The target is a DUF3168 domain-containing protein from Holdemanella, or possibly one domain of it: MISESIYELLGQALDKKYDTYYLDQAPDDADCPYIQMYSIYDSPSQFKDCESGSFNLDVHVWHYRLDKRKEVANIMDDILRIAKQLKIEGHSVMCLCDGRRILVDNSTSTTYLHGVITLNFKYI

The starting nanobody, numbered sequentially along its chain: EVQLVESGGGLVQAGGSLRLFCAASGFLVSDYSIAWLRQAPGKRREWVALIFGSGRTRYADSVKDRFTISRDNAKNTVSLQMNSLKPEDTAIYFCARQLYFGQILWGQGTQVTVSS

Folding the sequences together gives this model.
């Protein structure tokens, strides 16, 4: 699956630079900042051929302390830059930002900044 | 073919040391996070050590300061040096590459038995 290959390449590139976890697999005591890649989700293929399509991916950035908002934003900018540079043999890949936000998360005993950037990938 | 193969397990007395090896084929160990996990009979698998693609490492509290994970890019292996072994370290040890869709690539495991 081309979408799985794109996801994997992004994960590899981010993991070389940031502590990167996948899905719900970050430990409770993970060092911050860290990145968490969720599963891909897509609309049905916009094209009838089997090798073109589009999908979305939410990438999460977690940081302690509210005074680190600029760092979270810079990491999200870097995620987008890295995603736009991905190349897959035999395919044209484009990535756009469909949205981003930074929220305060109080769902645990530790207050976190929680950045979310939504990437949309299209490939032919 | 993408594979992980563990080796180096065996029987060792408490207080002893053992080194486990994880040999990868079909991918570079430097491109992925690689973990060691273990499973004692009747227990769930637990993380023991992790090395990120960056080379940064993490350890479970139960093995911190006794175990060391390291990577040899030339041999395409990840190793786990286990010192000051205790009977509670007895388990099957697996190396694992995280798969990005929740599916983890596992080796077959290697048995470590620590006798008192």
């Amino acid at each position: 699956m081309i979408s799985e290959s794109i996801y994997e390449l992004l994960g590899q590139a981010l993991d070389k630079k940031y502590d990167t976890y996948y899905l719900d697999q970050a430990p409770d005591d993970a060092d911050c900042p860290y990145i968490q890649m969720y599963s891909i989700y897509d609309s049905p293929s916009q094209f009838k051929d089997c090798e073109s399509g589009s999908f979305n991916l939410d990438v999460h950035v977690w940081h302690y302390r509210l005074d680190k908002r600029k760092e979270v934003a810079n990491i999200m900018d870097d995620i987008l830059r890295i995603a736009k540079q991905l190349k897959i043999e035999g395919h044209s890949v484009m990535c756009l930002c469909d949205g981003r936000r930074i929220l305060v998360d109080n769902s645990t005993s530790t207050t976190y900044l929680h950045g979310v950037i939504t990437l949309n990938f299209k490939y032919i | 073919e993408v594979q992980l193969v563990e080796s180096g397990g065996g029987l060792v007395q408490a207080g002893g040391s053992l080194r486990l090896f994880c040999a990868a084929s079909g991918f570079l160990v430097s491109d992925y996070s690689i973990a060691w996990l273990r499973q004692a009979p009747g227990k769930r698998r637990e993380w023991v050590a992790l090395i990120f693609g960056s080379g940064r490492t993490r350890y479970a509290d139960s093995v911190k300061d006794r175990f060391t994970i390291s990577r040899d890019n030339a041999k395409n292996t990840v190793s786990l040096q286990m010192n000051s072994l205790k009977p509670e370290d007895t388990a099957i040890y697996f190396c694992a590459r995280q798969l990005y869709f929740g599916q983890i690539l596992w080796g077959q495991g290697t048995q470590v038995t620590v006798s008192s």

The site spans a helical stretch of the target (Glu4 to Lys17), a strand (Thr20 to Tyr22) and neighboring loops bearing Asp19, Pro27, Asp29 and Asp31. All structures and binding effects here are computed, and only experiments could confirm them.

## Variant 1: R56K

Arg56, in the binder's CDR2, packs against target Asp19 and forms salt bridges with target Asp19 and Asp31. The substitution is expected to hurt. Lysine keeps these contacts, so the difference may lie in arginine's broader charged group, which offers more ways to hydrogen-bond.

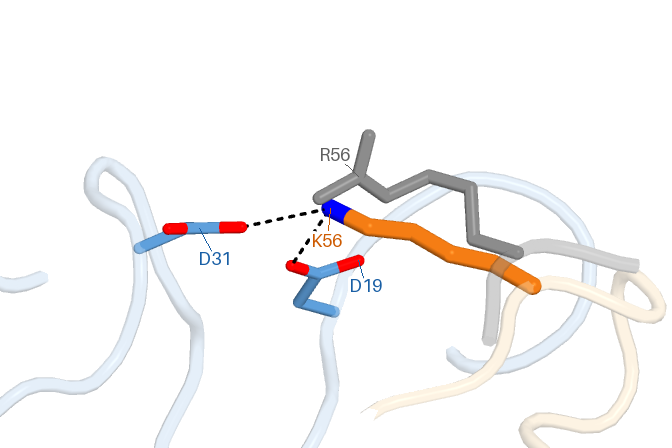
R56K beside target Asp19 and Asp31, with the old side chain gray, the new one orange and target residues blue. The close-ups each come from a single predicted structure, whose polar contacts are dashed; only those that persist from model to model count as bonds in the text.

## Variant 2: R58W

Arg58 in CDR2 pairs with target Asp29 and Asp31 and hydrogen-bonds to the Asp29 backbone. The calculation favors this variant, which becomes the running best. Tryptophan keeps the backbone bond and packs against target Pro27 and Asp29. Covering this loop with a broad ring appears to be worth more than the salt bridges.

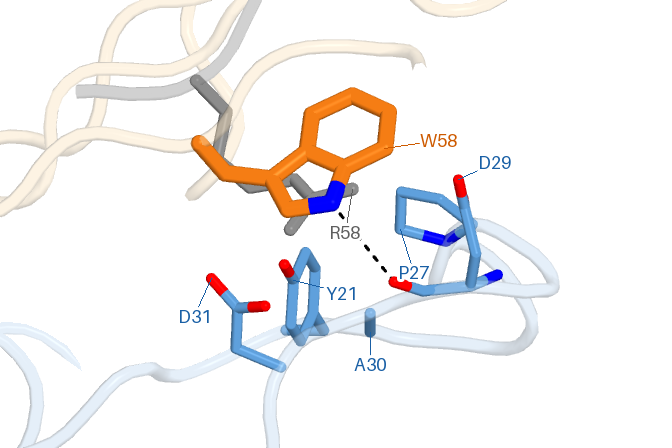
R58W with target Pro27, Asp29 and Asp31.

## Variant 3: G53K

Gly53 in CDR2 hydrogen-bonds through its backbone to target Asp15. With lysine, the design is predicted to bind much worse. No reliable binding arrangement emerges, perhaps because a side chain cannot fit so close to the helix.

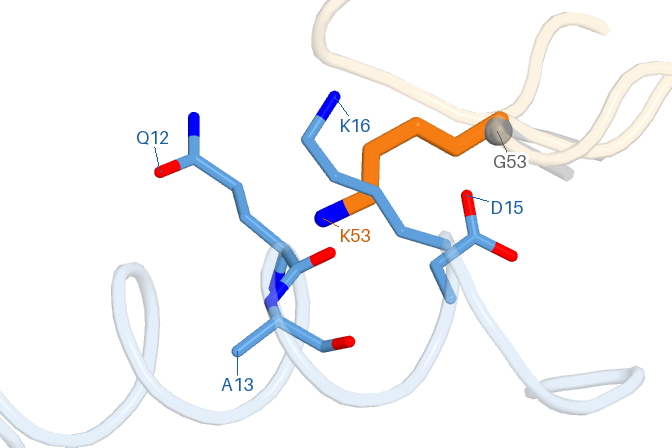
G53K laid onto the earlier pose, near target Asp15 and Lys16.

## Variant 4: L99E

Leu99 in CDR3 rests against target Tyr7, Glu8, Gly11 and Tyr22. Predicted binding is about the same, so leucine stays. Glutamate gives up that packing for a backbone hydrogen bond to target Gln25, while binder Gln98 gains contacts with the strand, which may compensate.

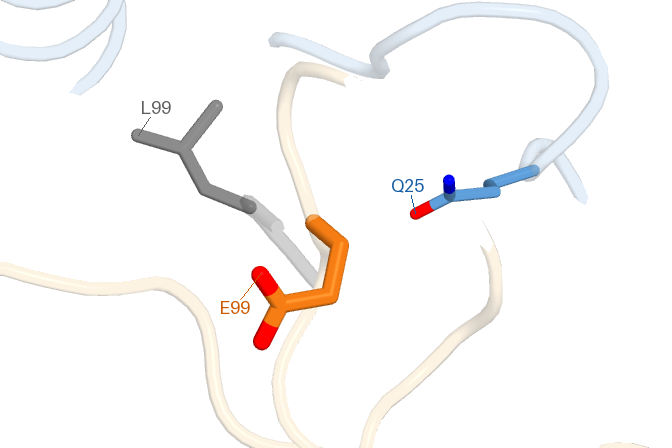
L99E near target Gln25, with the old binder laid onto the new pose.

## Variant 5: R56G/F101H/I104W

Besides Arg56, this changes two CDR3 residues: Phe101, against target Glu4, and Ile104, against target Gln25. The combination is strongly disfavored by the calculation. His101 shifts to target Tyr41, Trp104 still meets Gln25, and Gly56 loses both salt bridges. That loss is a plausible cause, though no substitution is isolated.

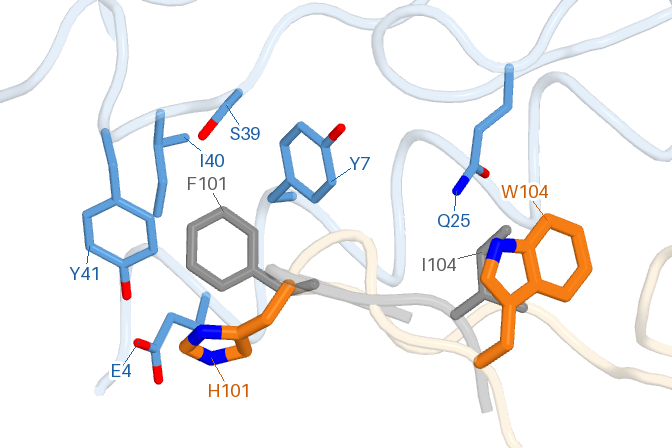
F101H and I104W with target Glu4, Gln25 and Tyr41.

## Variant 6: S54A

Ser54 in CDR2 makes a backbone-to-backbone hydrogen bond with target Asp15 and touches Lys16. Alanine is expected to hurt considerably. It still meets Lys16, but the backbone bond disappears, as does the salt bridge from binder Arg56 to target Asp31. Removing the hydroxyl may shift the loop.

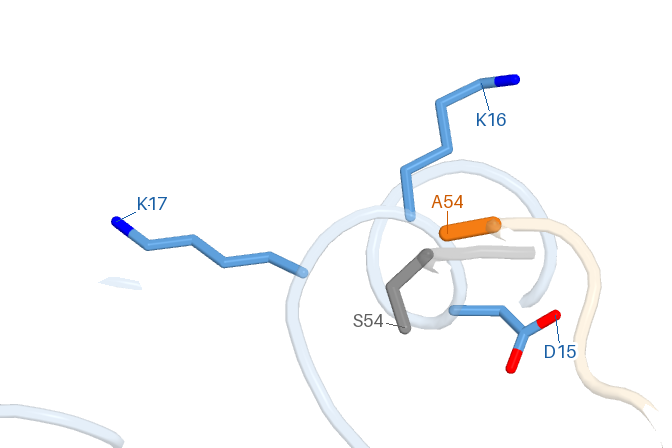
S54A beside target Asp15, Lys16 and Lys17.

## Variant 7: R56P

Proline replaces the binder arginine that links target Asp19 and Asp31. The variant is predicted to bind far worse. The complex cannot be modelled with confidence; proline removes the charge and may also distort the backbone.

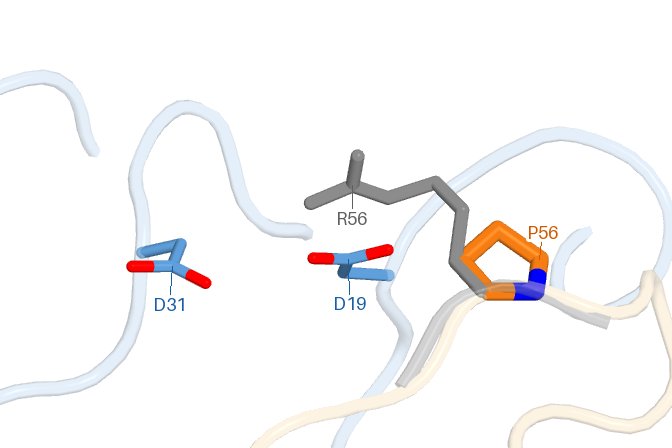
R56P laid onto the earlier pose, near target Asp19 and Asp31.

## Variant 8: G53S/W58R/L99E

Three binder contacts change: Gly53 at target Asp15, Trp58 at Pro27 and Asp29, and Leu99 at the helix and Tyr22. The calculation heavily disfavors the result and finds no dependable placement. Since L99E alone was neutral, suspicion falls on the other two.

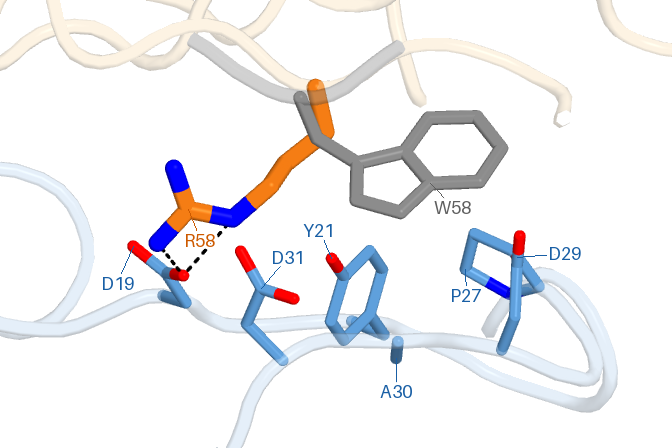
W58R with target Pro27, Asp29 and Asp31.

## Variant 9: F52V

Phe52 in CDR2 lies against target Asp19 and Tyr21. Much worse binding is predicted with valine. The docking becomes uncertain, probably because a short, branched side chain cannot cover the same surface.

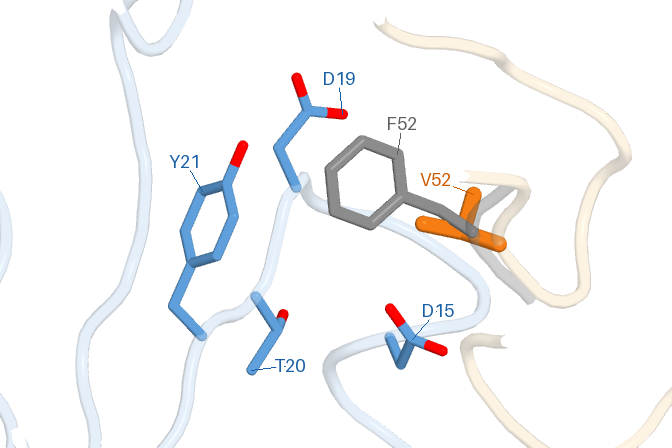
F52V laid onto the earlier pose, near target Asp19 and Tyr21.

## Variant 10: G53W

Tryptophan replaces the binder glycine whose backbone meets target Asp15. This is expected to hurt badly. As with lysine, no convincing complex forms, suggesting that the obstacle is space or backbone shape more than charge.

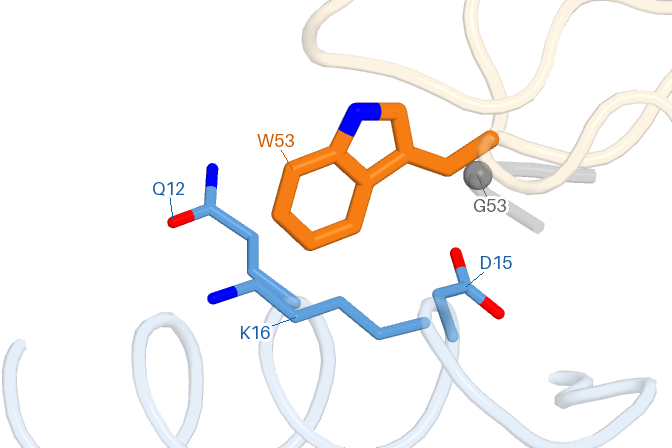
G53W near target Gln12, Asp15 and Lys16.

## Variant 11: D31S/L50A/F52E

Binder Asp31 in CDR1 forms a salt bridge with target Lys16. In CDR2, Leu50 touches target Tyr21, and Phe52 touches both Tyr21 and Asp19. The variant is disfavored by the calculation. The nanobody adopts a different pose: Ser31 has no lasting contact, Ala50 meets target Met94, and Glu52 pairs with Lys84 while touching Leu96 and Cys97. Together, the substitutions may remove too much of the original anchoring.

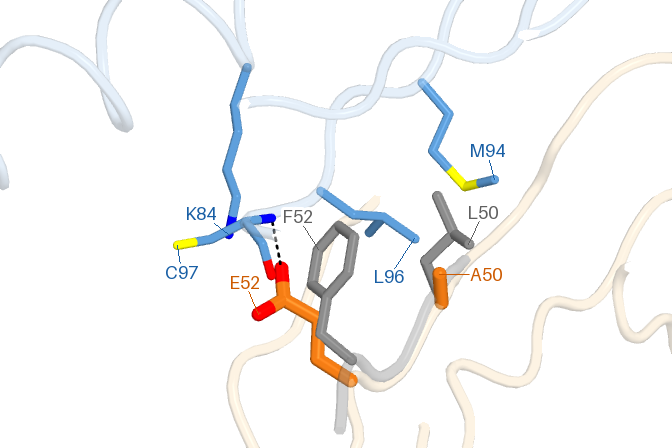
F52E and L50A near target Lys84, Met94, Leu96 and Cys97, with the old binder laid onto the new pose.

## Variant 12: S54T

Threonine adds a methyl group to binder Ser54, next to target Asp15 and Lys16. The design is predicted to bind far worse. Yet the backbone bond survives and Thr54 also reaches target Lys17. Binder Arg56 loses its packing on target Asp19, but the contacts do not readily explain so large a drop.

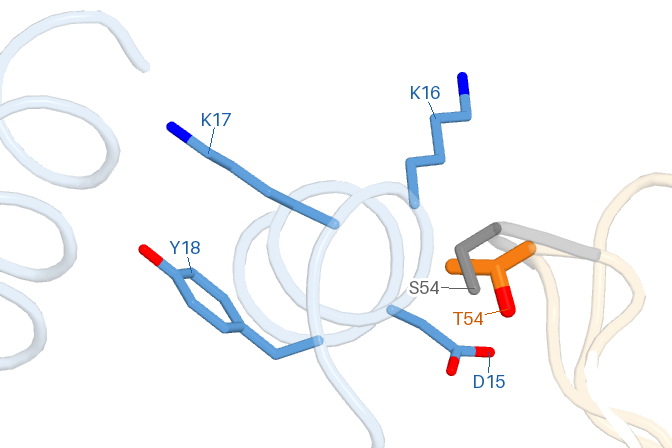
S54T with target Asp15, Lys16 and Lys17.

## Variant 13: T57I

Thr57 in CDR2 only grazes target Asp31. Isoleucine is expected to help, and joins Trp58 in the running best. It makes no persistent target contact, and two CDR1 links to target Lys16 vanish. The contacts leave the gain unexplained; an effect on the loop's shape is possible.

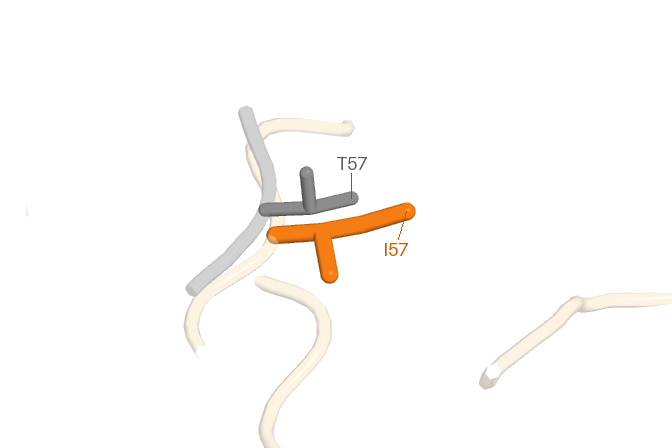
T57I, with no target residue close enough to draw.

## Variant 14: W58R

Binder Trp58, against target Pro27 and Asp29, reverts to arginine. The calculation strongly disfavors the reversal. Salt bridges to target Asp29 and Asp31 return and the backbone bond remains, but Pro27 is uncovered. This supports the inference that ring packing matters more here than charge.

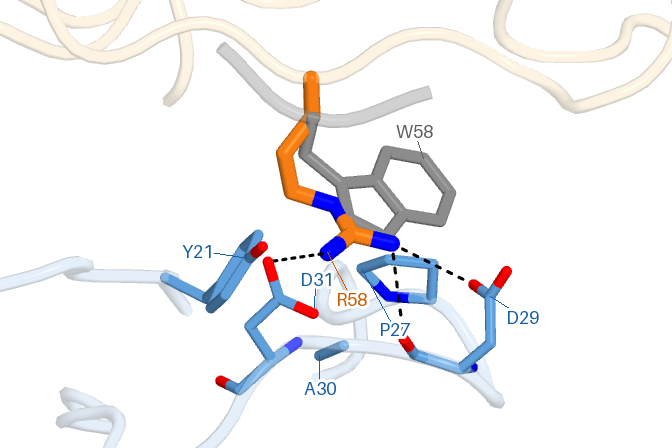
W58R beside target Pro27, Asp29, Ala30 and Asp31.

## Variant 15: Y100R

Tyr100 in CDR3 now just brushes target Glu8. Arginine is expected to hurt substantially. It is equally peripheral and forms no salt bridge, so direct contacts do not account for the result.

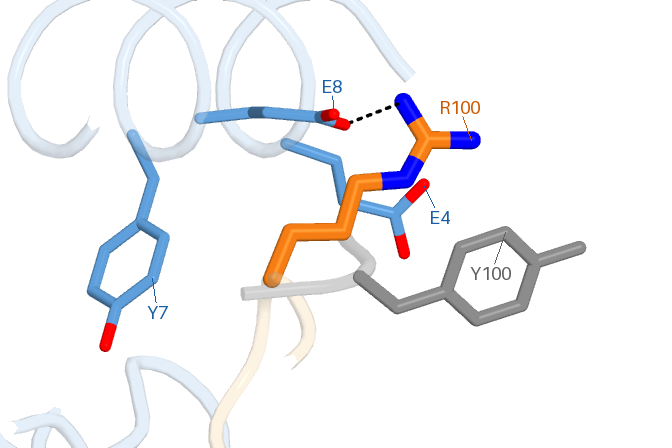
Y100R near target Glu4, Tyr7 and Glu8.

## Variant 16: G102S

Gly102 in CDR3 has only faint contact with target Tyr7 and Ser39. The calculation finds little difference, and glycine stays. Serine skims several target residues, including Glu4, Tyr7 and Leu23, apparently without engaging any firmly.

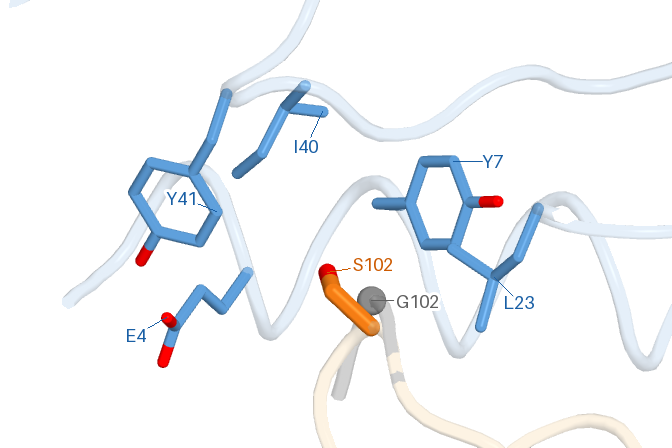
G102S near target Glu4, Tyr7, Leu23, Ile40 and Tyr41.

## Variant 17: F52W/S54Y/L99H

Binder Phe52 touches target Asp19 and Tyr21, Ser54 meets Asp15 and Lys16, and Leu99 lies against the helix and Tyr22. This variant is predicted to bind better and becomes the running best.

Trp52 keeps the old packing and adds a hydrogen bond to the target's Thr20 backbone. Tyr54 retains the Asp15 backbone bond, lies along target Lys16 to Tyr18, and hydrogen-bonds to Asp19. His99 bonds to target Glu8 and Asp15 while still touching Tyr22. Rings that both pack and donate hydrogen bonds seem to suit this acidic surface, although the credit cannot be divided among them.

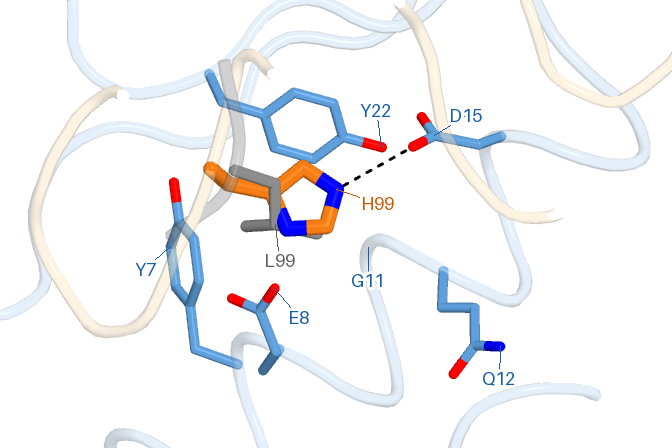
L99H with target Glu8, Gly11, Asp15 and Tyr22.

## Variant 18: G53R

Binder Gly53 now bonds backbone-to-backbone with target Asp15. The calculation is firmly against arginine here. Despite the nearby acid, no trustworthy pose results, consistent with a position that has no room for a side chain.

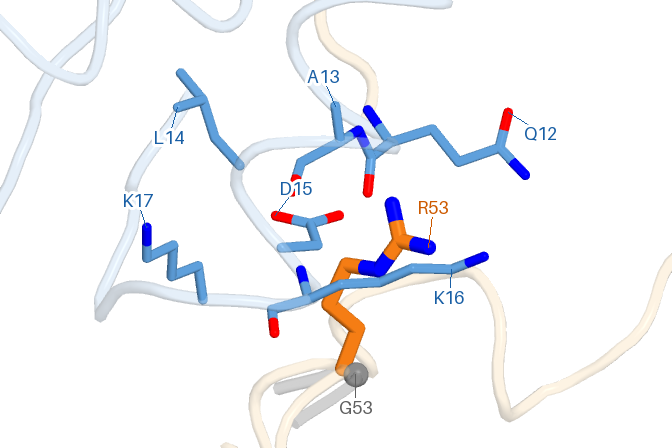
G53R laid onto the earlier pose, near target Gln12, Asp15 and Lys16.

## The resulting design

The overall best is variant 17, carrying F52W/S54Y/T57I/R58W/L99H: EVQLVESGGGLVQAGGSLRLFCAASGFLVSDYSIAWLRQAPGKRREWVALIWGYGRIWYADSVKDRFTISRDNAKNTVSLQMNSLKPEDTAIYFCARQHYFGQILWGQGTQVTVSS

It has a confidently modelled interface and is predicted to bind far better than the starting nanobody.

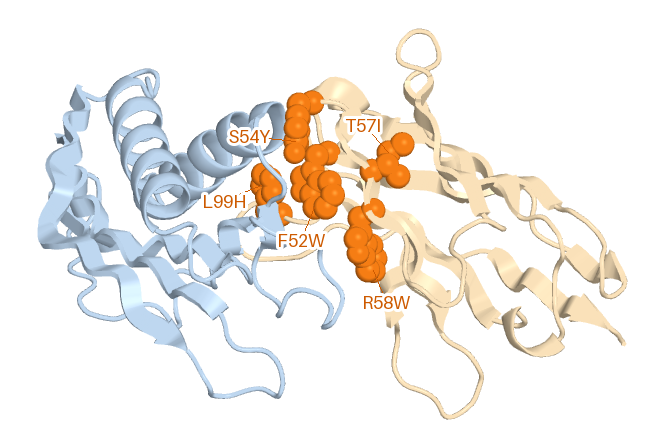
The final complex, with the target pale blue, the binder pale orange and changed side chains as orange spheres.

## What this target wants

The predictions favor an interface built around CDR2. Binder position 58 prefers tryptophan over the target's Pro27 loop, position 56 arginine between target Asp19 and Asp31, and position 53 glycine against Asp15. Position 52 appears to need an aromatic ring at target Tyr21, which binder Trp47, Leu50 and Gln98 also touch. Trp52, Tyr54 and His99 are favored as a set, combining packing with hydrogen bonds. Ile57 is favored, and Tyr100 preferred to arginine, for reasons the contacts do not reveal.

The calculations argue against side chains at binder position 53, replacing Arg56, shrinking residue 52, and alanine or threonine at 54. They also caution against adding positive charge simply because the target is acidic: at position 58, a well-packed ring is predicted to outperform two salt bridges.